Scientist: The target is a DNA repair protein from Pseudomonadota, possibly a single domain of it: MNNVIEINGEKAVIAFDPEIQMLRGEFVGLNGGADFYAESVHALIEEGSKSLTVYLEMCREKGIEPRRKFSGRFNVRLDPDDHAAAVIAAAAAGKSLNEWIVRAIREAAE

The starting binder is a nanobody, numbered sequentially rather than by an antibody scheme: QVQLQESGGGLVQTGGSLRLSCKASGRTFSDYYVAWSRQAPGKQREFVASISDIDGPTYYSGSVKGRFTVSRDNAKETVYLQMNDLKPEDSAVYYCAALAYVVSGFRYGYSRYWGRGTQVTVSS

Co-folded model of the target and the binder:
Amino acid sequence: MNNVIEINGEKAVIAFDPEIQMLRGEFVGLNGGADFYAESVHALIEEGSKSLTVYLEMCREKGIEPRRKFSGRFNVRLDPDDHAAAVIAAAAAGKSLNEWIVRAIREAAE
Amino acid sequence: QVQLQESGGGLVQTGGSLRLSCKASGRTFSDYYVAWSRQAPGKQREFVASISDIDGPTYYSGSVKGRFTVSRDNAKETVYLQMNDLKPEDSAVYYCAALAYVVSGFRYGYSRYWGRGTQVTVSS
Repeated sequence: MNNVIEINGEKAVIAFDPEIQMLRGEFVGLNGGADFYAESVHALIEEGSKSLTVYLEMCREKGIEPRRKFSGRFNVRLDPDDHAAAVIAAAAAGKSLNEWIVRAIREAAE
Repeated sequence: QVQLQESGGGLVQTGGSLRLSCKASGRTFSDYYVAWSRQAPGKQREFVASISDIDGPTYYSGSVKGRFTVSRDNAKETVYLQMNDLKPEDSAVYYCAALAYVVSGFRYGYSRYWGRGTQVTVSS
């Protein structure tokens, strides 16, 4: 993933917003969120740092956990053909479907 | 809470001029990055011009540079788009957008707000 950056220890996804000609960022993995915008990468990091600081201070003041927790369990909805293809690929690799999917996710996210 | 409204559109002949206005309600407008964008039928919305917050610069797409001027009147809380030497290719719905800092529940940071748009039609 080439559009993920880290700001003060938190990951953010960035993209170009062509409709208003700005760079846009959004933190991932927080219980709240905000977009931050700037005209350059350097300024975007500064705006993200400010937004994060305000968010974390609010969380501390209200006694709120700022970060999402992930159980490692979730459900997916697949096209039946994709589901069948995954079952076949896992079997051919000598893996359970779960094990095969875990590896596929790791490789895609790296 | 920010609500935007464009005005000033209409029908104009090639070579003519129009001035669009963008006003916001609910919060002061003087500190916002404001962009003008436009959308012609069957096309994607495209950037036209922008004016940054306090003392910030203006920017223009290549297709409008030299013909359009964006400006801000802080006393009236209004951003203008002066469009000169209009061409049929400039026909579109023109939208203003503003980036406003928002604190609402657990949302912090800038959010993008669009107006409803105003139609500009340039006849041959």

How does it sit?

Colleague: Its framework and loops surround the target's E19 to M22, with binder Y33, A35, F47, L99 and W114 gathered around target I20. CDR2 hydrogen-bonds to target E39. CDR3 pairs its backbone with the target strand at G33 and D35 and leans on the helix carrying V54 and M58. Every structure and every effect on binding here is a computational prediction, not a measurement.

Scientist: What does the substitution Y33L do?

Colleague: It makes a poorer predicted binder. This CDR1 tyrosine hydrogen-bonds to the backbone of target I20 and rests against target M22. Leucine is shorter and has no hydroxyl to make that bond, and the variant has no reliable pose.

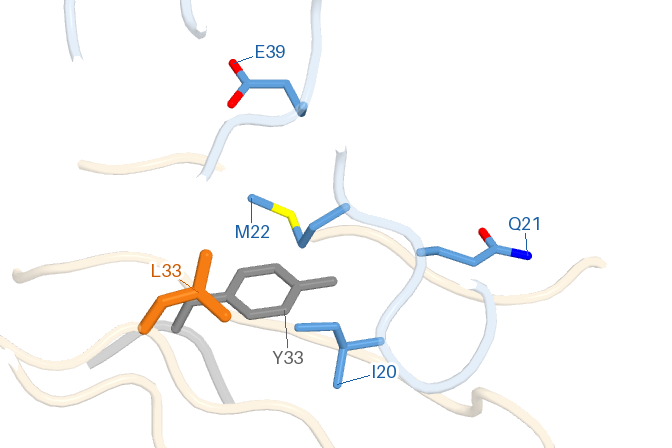
Y33L beside target I20, Q21, M22 and E39, with the old side chain gray, the new one orange and target residues blue. In every panel, a dashed line is a polar contact in that particular model; the text goes by what most predictions agree on, which may be fewer bonds.

Scientist: And A97G, Y101E and Y108T together?

Colleague: The modelled interface deteriorates. In CDR3, A97 and Y101 only graze the target, while Y108 bonds backbone to backbone with target G33 and covers V54, Y55 and M58. Threonine offers that helix much less surface, but with three substitutions and an uncertain pose, none can be singled out.

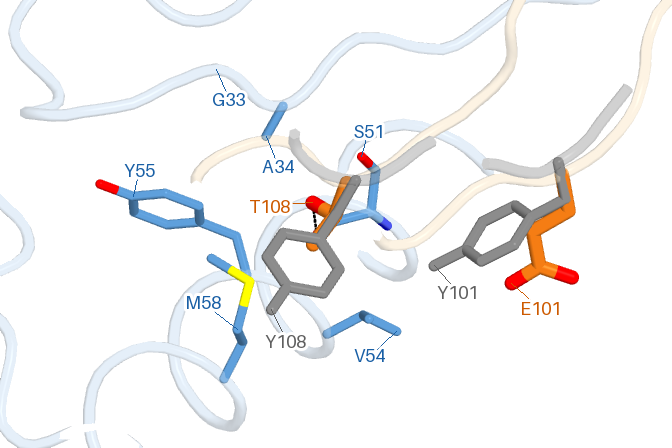
Y108T and Y101E near target G33, V54, Y55 and M58.

Scientist: What about F106G?

Colleague: It performs about the same in silico. The CDR3 phenylalanine has a backbone bond to target G33 and lies against M58 and I64, whereas glycine merely brushes target Y55 and M58. The ring appears dispensable, and the starting design remains the parent, the best so far on which each trial builds.

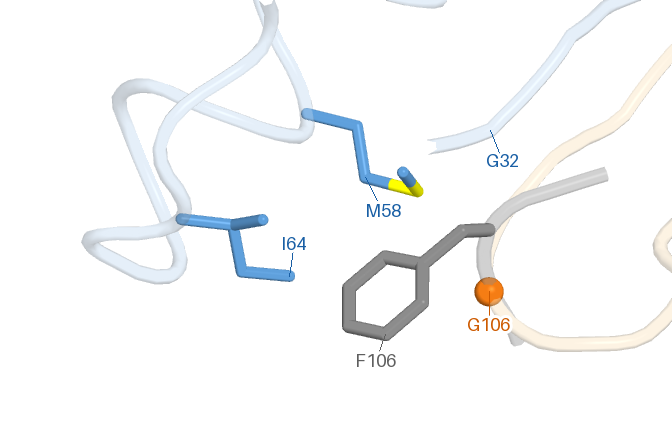
F106G with target G32, M58 and I64.

Scientist: How does Y33M fare?

Colleague: It underperforms in silico, with no dependable pose. Methionine is flexible and hydrophobic enough to suit target M22, but cannot replace the tyrosine's hydrogen bond to target I20.

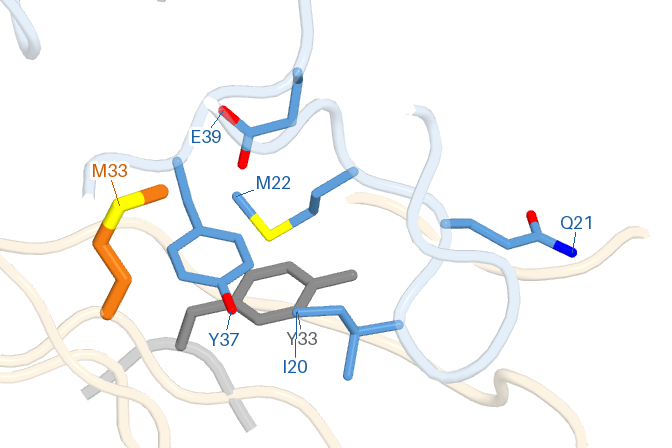
Y33M with target I20, M22, Y37 and E39.

Scientist: And L99F?

Colleague: That is a poorer predicted binder. This CDR3 leucine nestles among target I20, M22 and Y37. A rigid, larger ring may not fit there, though the variant's placement is too uncertain to show a clash.

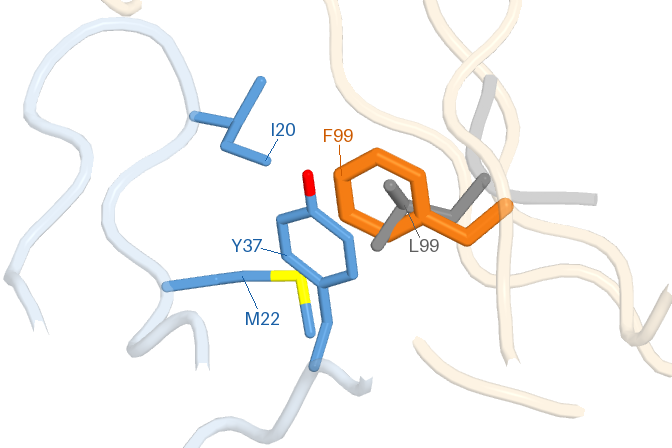
L99F with target I20, M22 and Y37.

Scientist: What happens with Y110T?

Colleague: The modelled interface improves, and this becomes the parent. The CDR3 backbone bond to target D35 survives, and threonine adds contact with target Y37, although binder Y108 loses target V54. Threonine's branched side chain favors an extended backbone, which plausibly suits pairing with a strand.

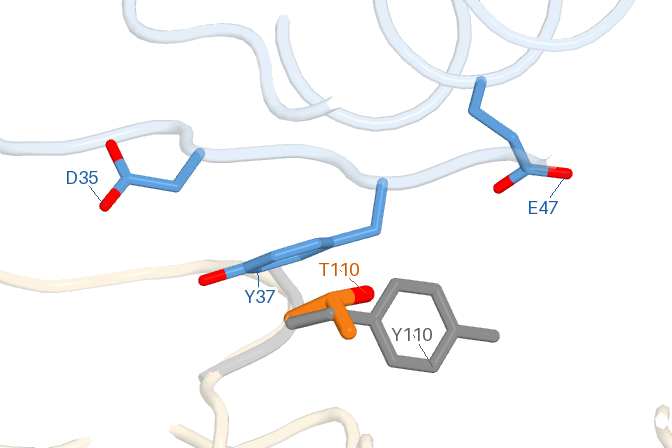
Y110T with target D35, Y37 and E47.

Scientist: With that parent, what does Y33R give?

Colleague: A poorer predicted binder, without a trustworthy pose. Arginine can donate hydrogen bonds, but a flexible, charged chain is probably a weak substitute for a ring lying against target M22 while bonding to I20.

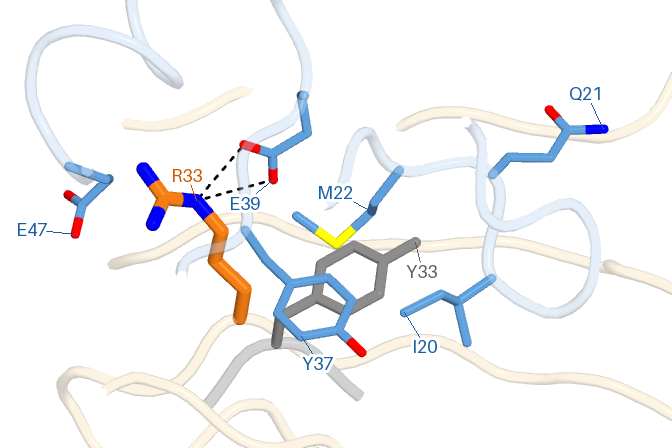
Y33R with target I20, M22, E39 and E47.

Scientist: And Y33L on this parent?

Colleague: It underperforms by a wide margin in silico, again with no settled pose. T110 apparently cannot compensate for losing the tyrosine's hold on target I20 and M22.

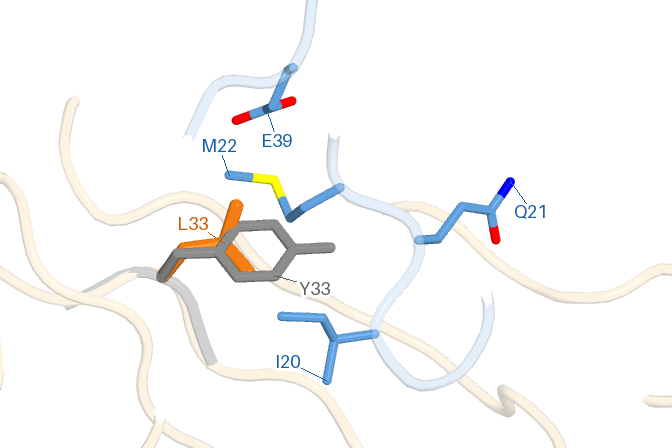
Y33L laid onto the earlier design's pose, with target I20, Q21, M22 and E39.

Scientist: What about Y33Q?

Colleague: The modelled interface deteriorates sharply, and no convincing pose emerges. Glutamine's amide could bond to a backbone, but it lacks the ring's reach and flat surface, so polarity alone seems insufficient beside target I20.

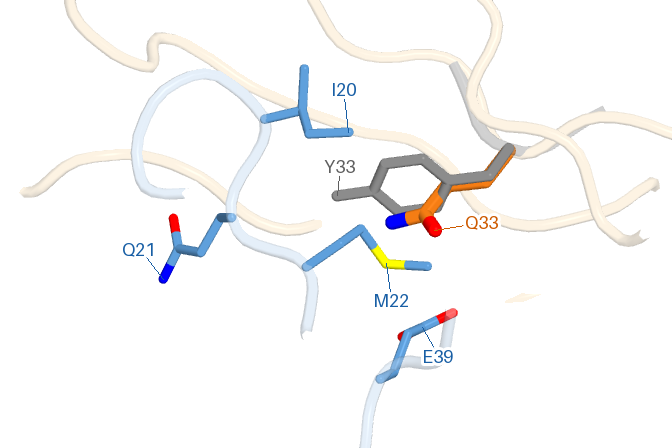
Y33Q laid onto the earlier design's pose, with target I20, Q21, M22 and E39.

Scientist: Suppose Y33Q comes with Y101L and Y108T?

Colleague: The combination is a poorer predicted binder, and its placement is unreliable. It removes the tyrosines at target I20 and M58, plus one skimming V54. Y33Q is harmful alone, so this trial says little about the other two.

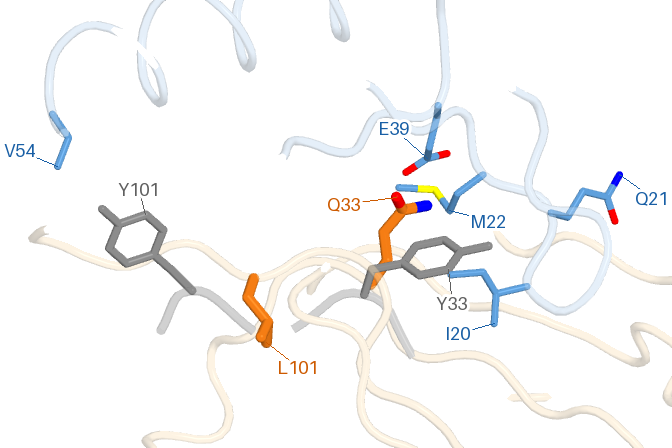
Y33Q and Y101L laid onto the earlier design's pose, with target I20, M22 and V54.

Scientist: What do S52G, Y59E and S111A do together?

Colleague: They give a far poorer predicted binder with no credible pose. In CDR2, S52 and Y59 both hydrogen-bond to target E39, while S111 in CDR3 hardly reaches target Y37. Removing both donors and putting an acid near an acid could explain it, but the effects cannot be separated.

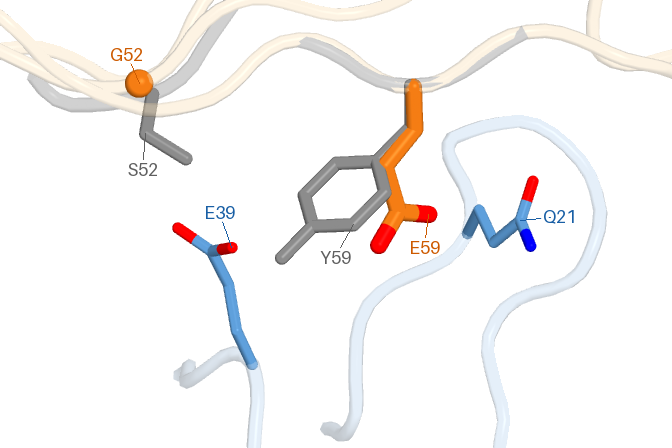
Y59E and S52G laid onto the earlier design's pose, with target Q21 and E39.

Scientist: How about Y101R, F106L and R112K?

Colleague: This set outperforms the parent in silico and replaces it. All three lie in CDR3. Where Y101 grazed target V54, arginine forms a salt bridge with target E47 and hydrogen-bonds to S51, despite the like-charged K50 nearby. L106 keeps the backbone bond to target G33. K112 preserves the salt bridges to target D17 and E19 and adds contact with Y37. Meanwhile, binder R107 loses target D35, and binder Y108 loses G33 and M58. No single substitution can take the credit.

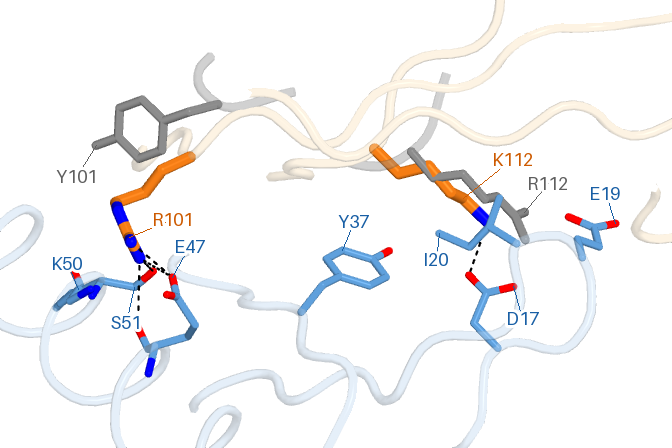
R112K and Y101R with target D17, E19, Y37, E47, K50 and S51.

Scientist: What follows from L99M, S104Y and T110R?

Colleague: The modelled interface deteriorates. Within CDR3, M99 keeps target I20 and Y37 but loses M22. Y104 trades serine's backbone bond to target G33 for contact with M58 and K62, and R110 finds no steady partner where threonine lightly touched the strand. The binder shifts, and its Y33 lets go of target I20. Any of the three could be responsible.

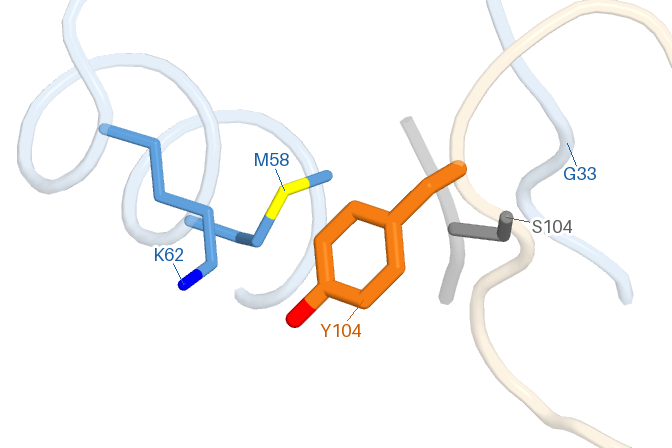
S104Y with target G33, M58 and K62.

Scientist: And P57R?

Colleague: It underperforms badly in silico. The CDR2 proline only skims target E39, while arginine forms a salt bridge with target E46. But the binder moves, and its Y33 and A35 both lose target I20. The new charge pair, or losing proline's rigidity, may favor a less suitable position.

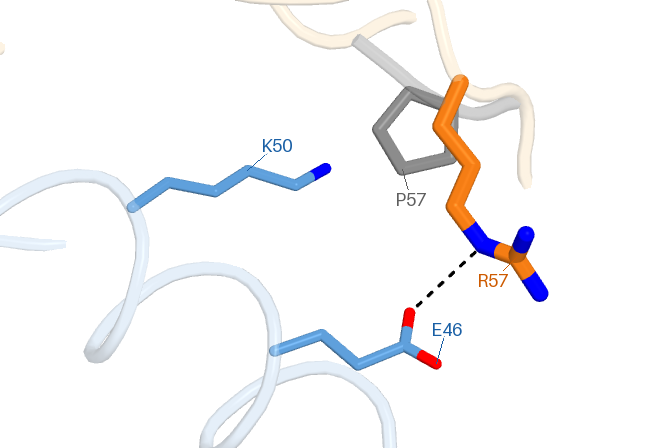
P57R with target E46 and K50, the old binder laid onto the new pose.

Scientist: What does S104F do alone?

Colleague: It yields a much poorer predicted binder. Serine's backbone bond to target G33 gives way to a ring against target Y55, M58, C59, K62 and I64. That patch suits a hydrophobic group, yet the pose shifts and binder Y33 and A35 again lose target I20. As with S104Y, a bulky ring here may come at the expense of that grip.

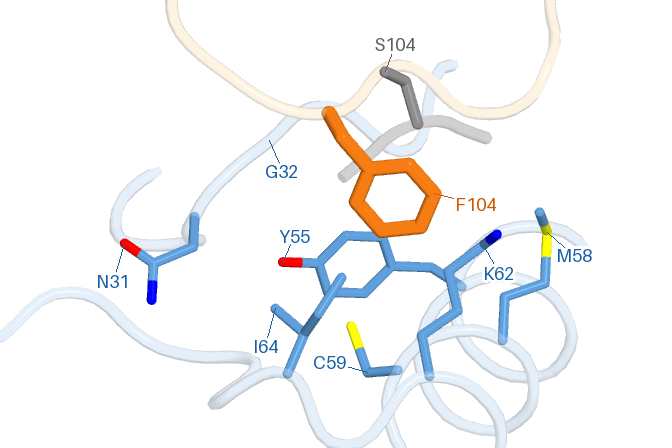
S104F with target Y55, M58, C59, K62 and I64.

Scientist: What about Y33N?

Colleague: The modelled interface deteriorates. The tyrosine's contacts with target I20, M22 and E39 are replaced by a hydrogen bond to target E47 in a shifted pose, and framework S37 and R45 lose target E19. Asparagine is probably too short to fill the tyrosine's role.

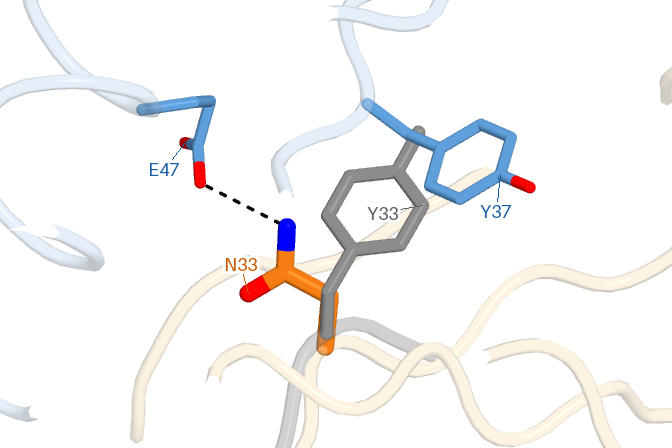
Y33N with target Y37 and E47, the old binder laid onto the new pose.

Scientist: What happens on reversing a charge with R101E?

Colleague: Predicted binding is essentially unchanged, so the parent stays. Arginine's bonds to target E47 and S51 vanish, and glutamate makes no lasting contact. As the pose shifts, though, binder R107 regains target D35 and binder Y108 regains G33. CDR3 seems to have comparable alternative arrangements, making the E47 salt bridge optional.

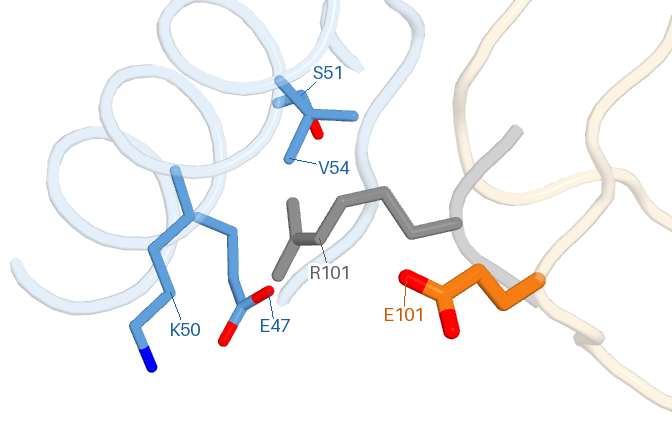
R101E with target E47, K50, S51 and V54.

Scientist: And S111T?

Colleague: It is level with the parent in silico and is not kept. Here the CDR3 serine hydrogen-bonds to target D35 and touches Y37, while threonine holds neither. Binder L106 gains target G32, Y55 and M58, which may offset the loss.

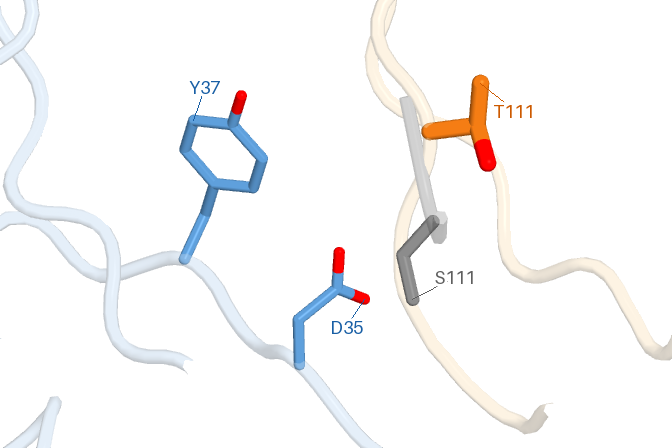
S111T with target D35 and Y37.

Scientist: What does G109T do?

Colleague: It makes a better predicted binder and is carried forward. Glycine barely meets the target's strands, whereas threonine lies against target A34 and D35 and may stiffen this stretch of CDR3. The pose shifts: binder R101 swaps target E47 for D35, L106 reaches target K62, and Y59 releases target E39. Binder Y33 keeps its bond to target I20.

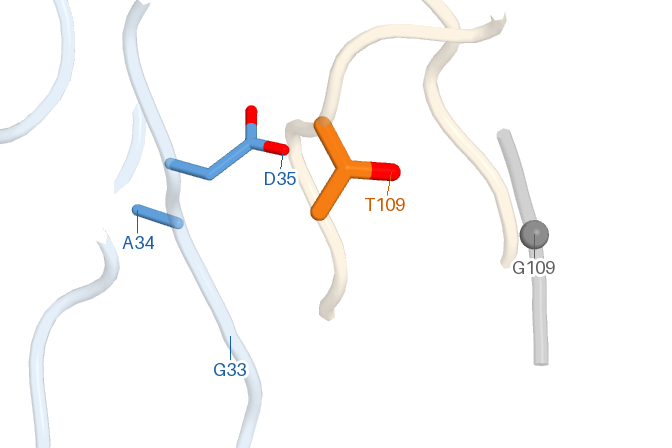
G109T with target G33, A34 and D35, the old binder laid onto the new pose.

Scientist: Which design comes out best overall?

Colleague: The one carrying Y101R, F106L, G109T, Y110T and R112K. It is a far better predicted binder than the start, though its modelled interface is only moderately certain. Its sequence is: QVQLQESGGGLVQTGGSLRLSCKASGRTFSDYYVAWSRQAPGKQREFVASISDIDGPTYYSGSVKGRFTVSRDNAKETVYLQMNDLKPEDSAVYYCAALARVVSGLRYTTSKYWGRGTQVTVSS

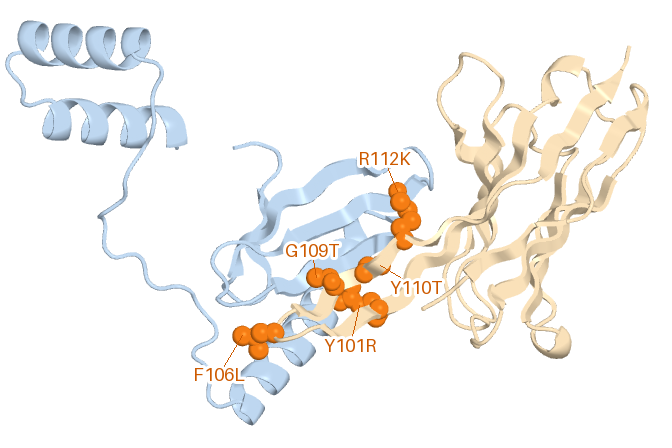
The final complex, with the target pale blue, the binder pale orange and side chains that differ from the start as orange spheres.

Scientist: So what does this target want from a binder?

Colleague: The predictions favor a firm hold around target I20 and M22. That means tyrosine at binder position 33, where every replacement tried does worse, and leucine rather than phenylalanine at 99, with A35, F47 and W114 alongside. A positive side chain at binder 112 complements target D17 and E19, and the hydroxyl of binder S52 meets target E39.

They also favor CDR3 running along the target strand from G33 to Y37, with threonines at binder 109 and 110 and backbone bonds from L106 and Y108, whose side chains cover the helix around target M58. Binder positions 101 and 106 are more forgiving. The predictions disfavor a bulky ring at binder 104, arginine at 57, and new contacts gained by giving up target I20.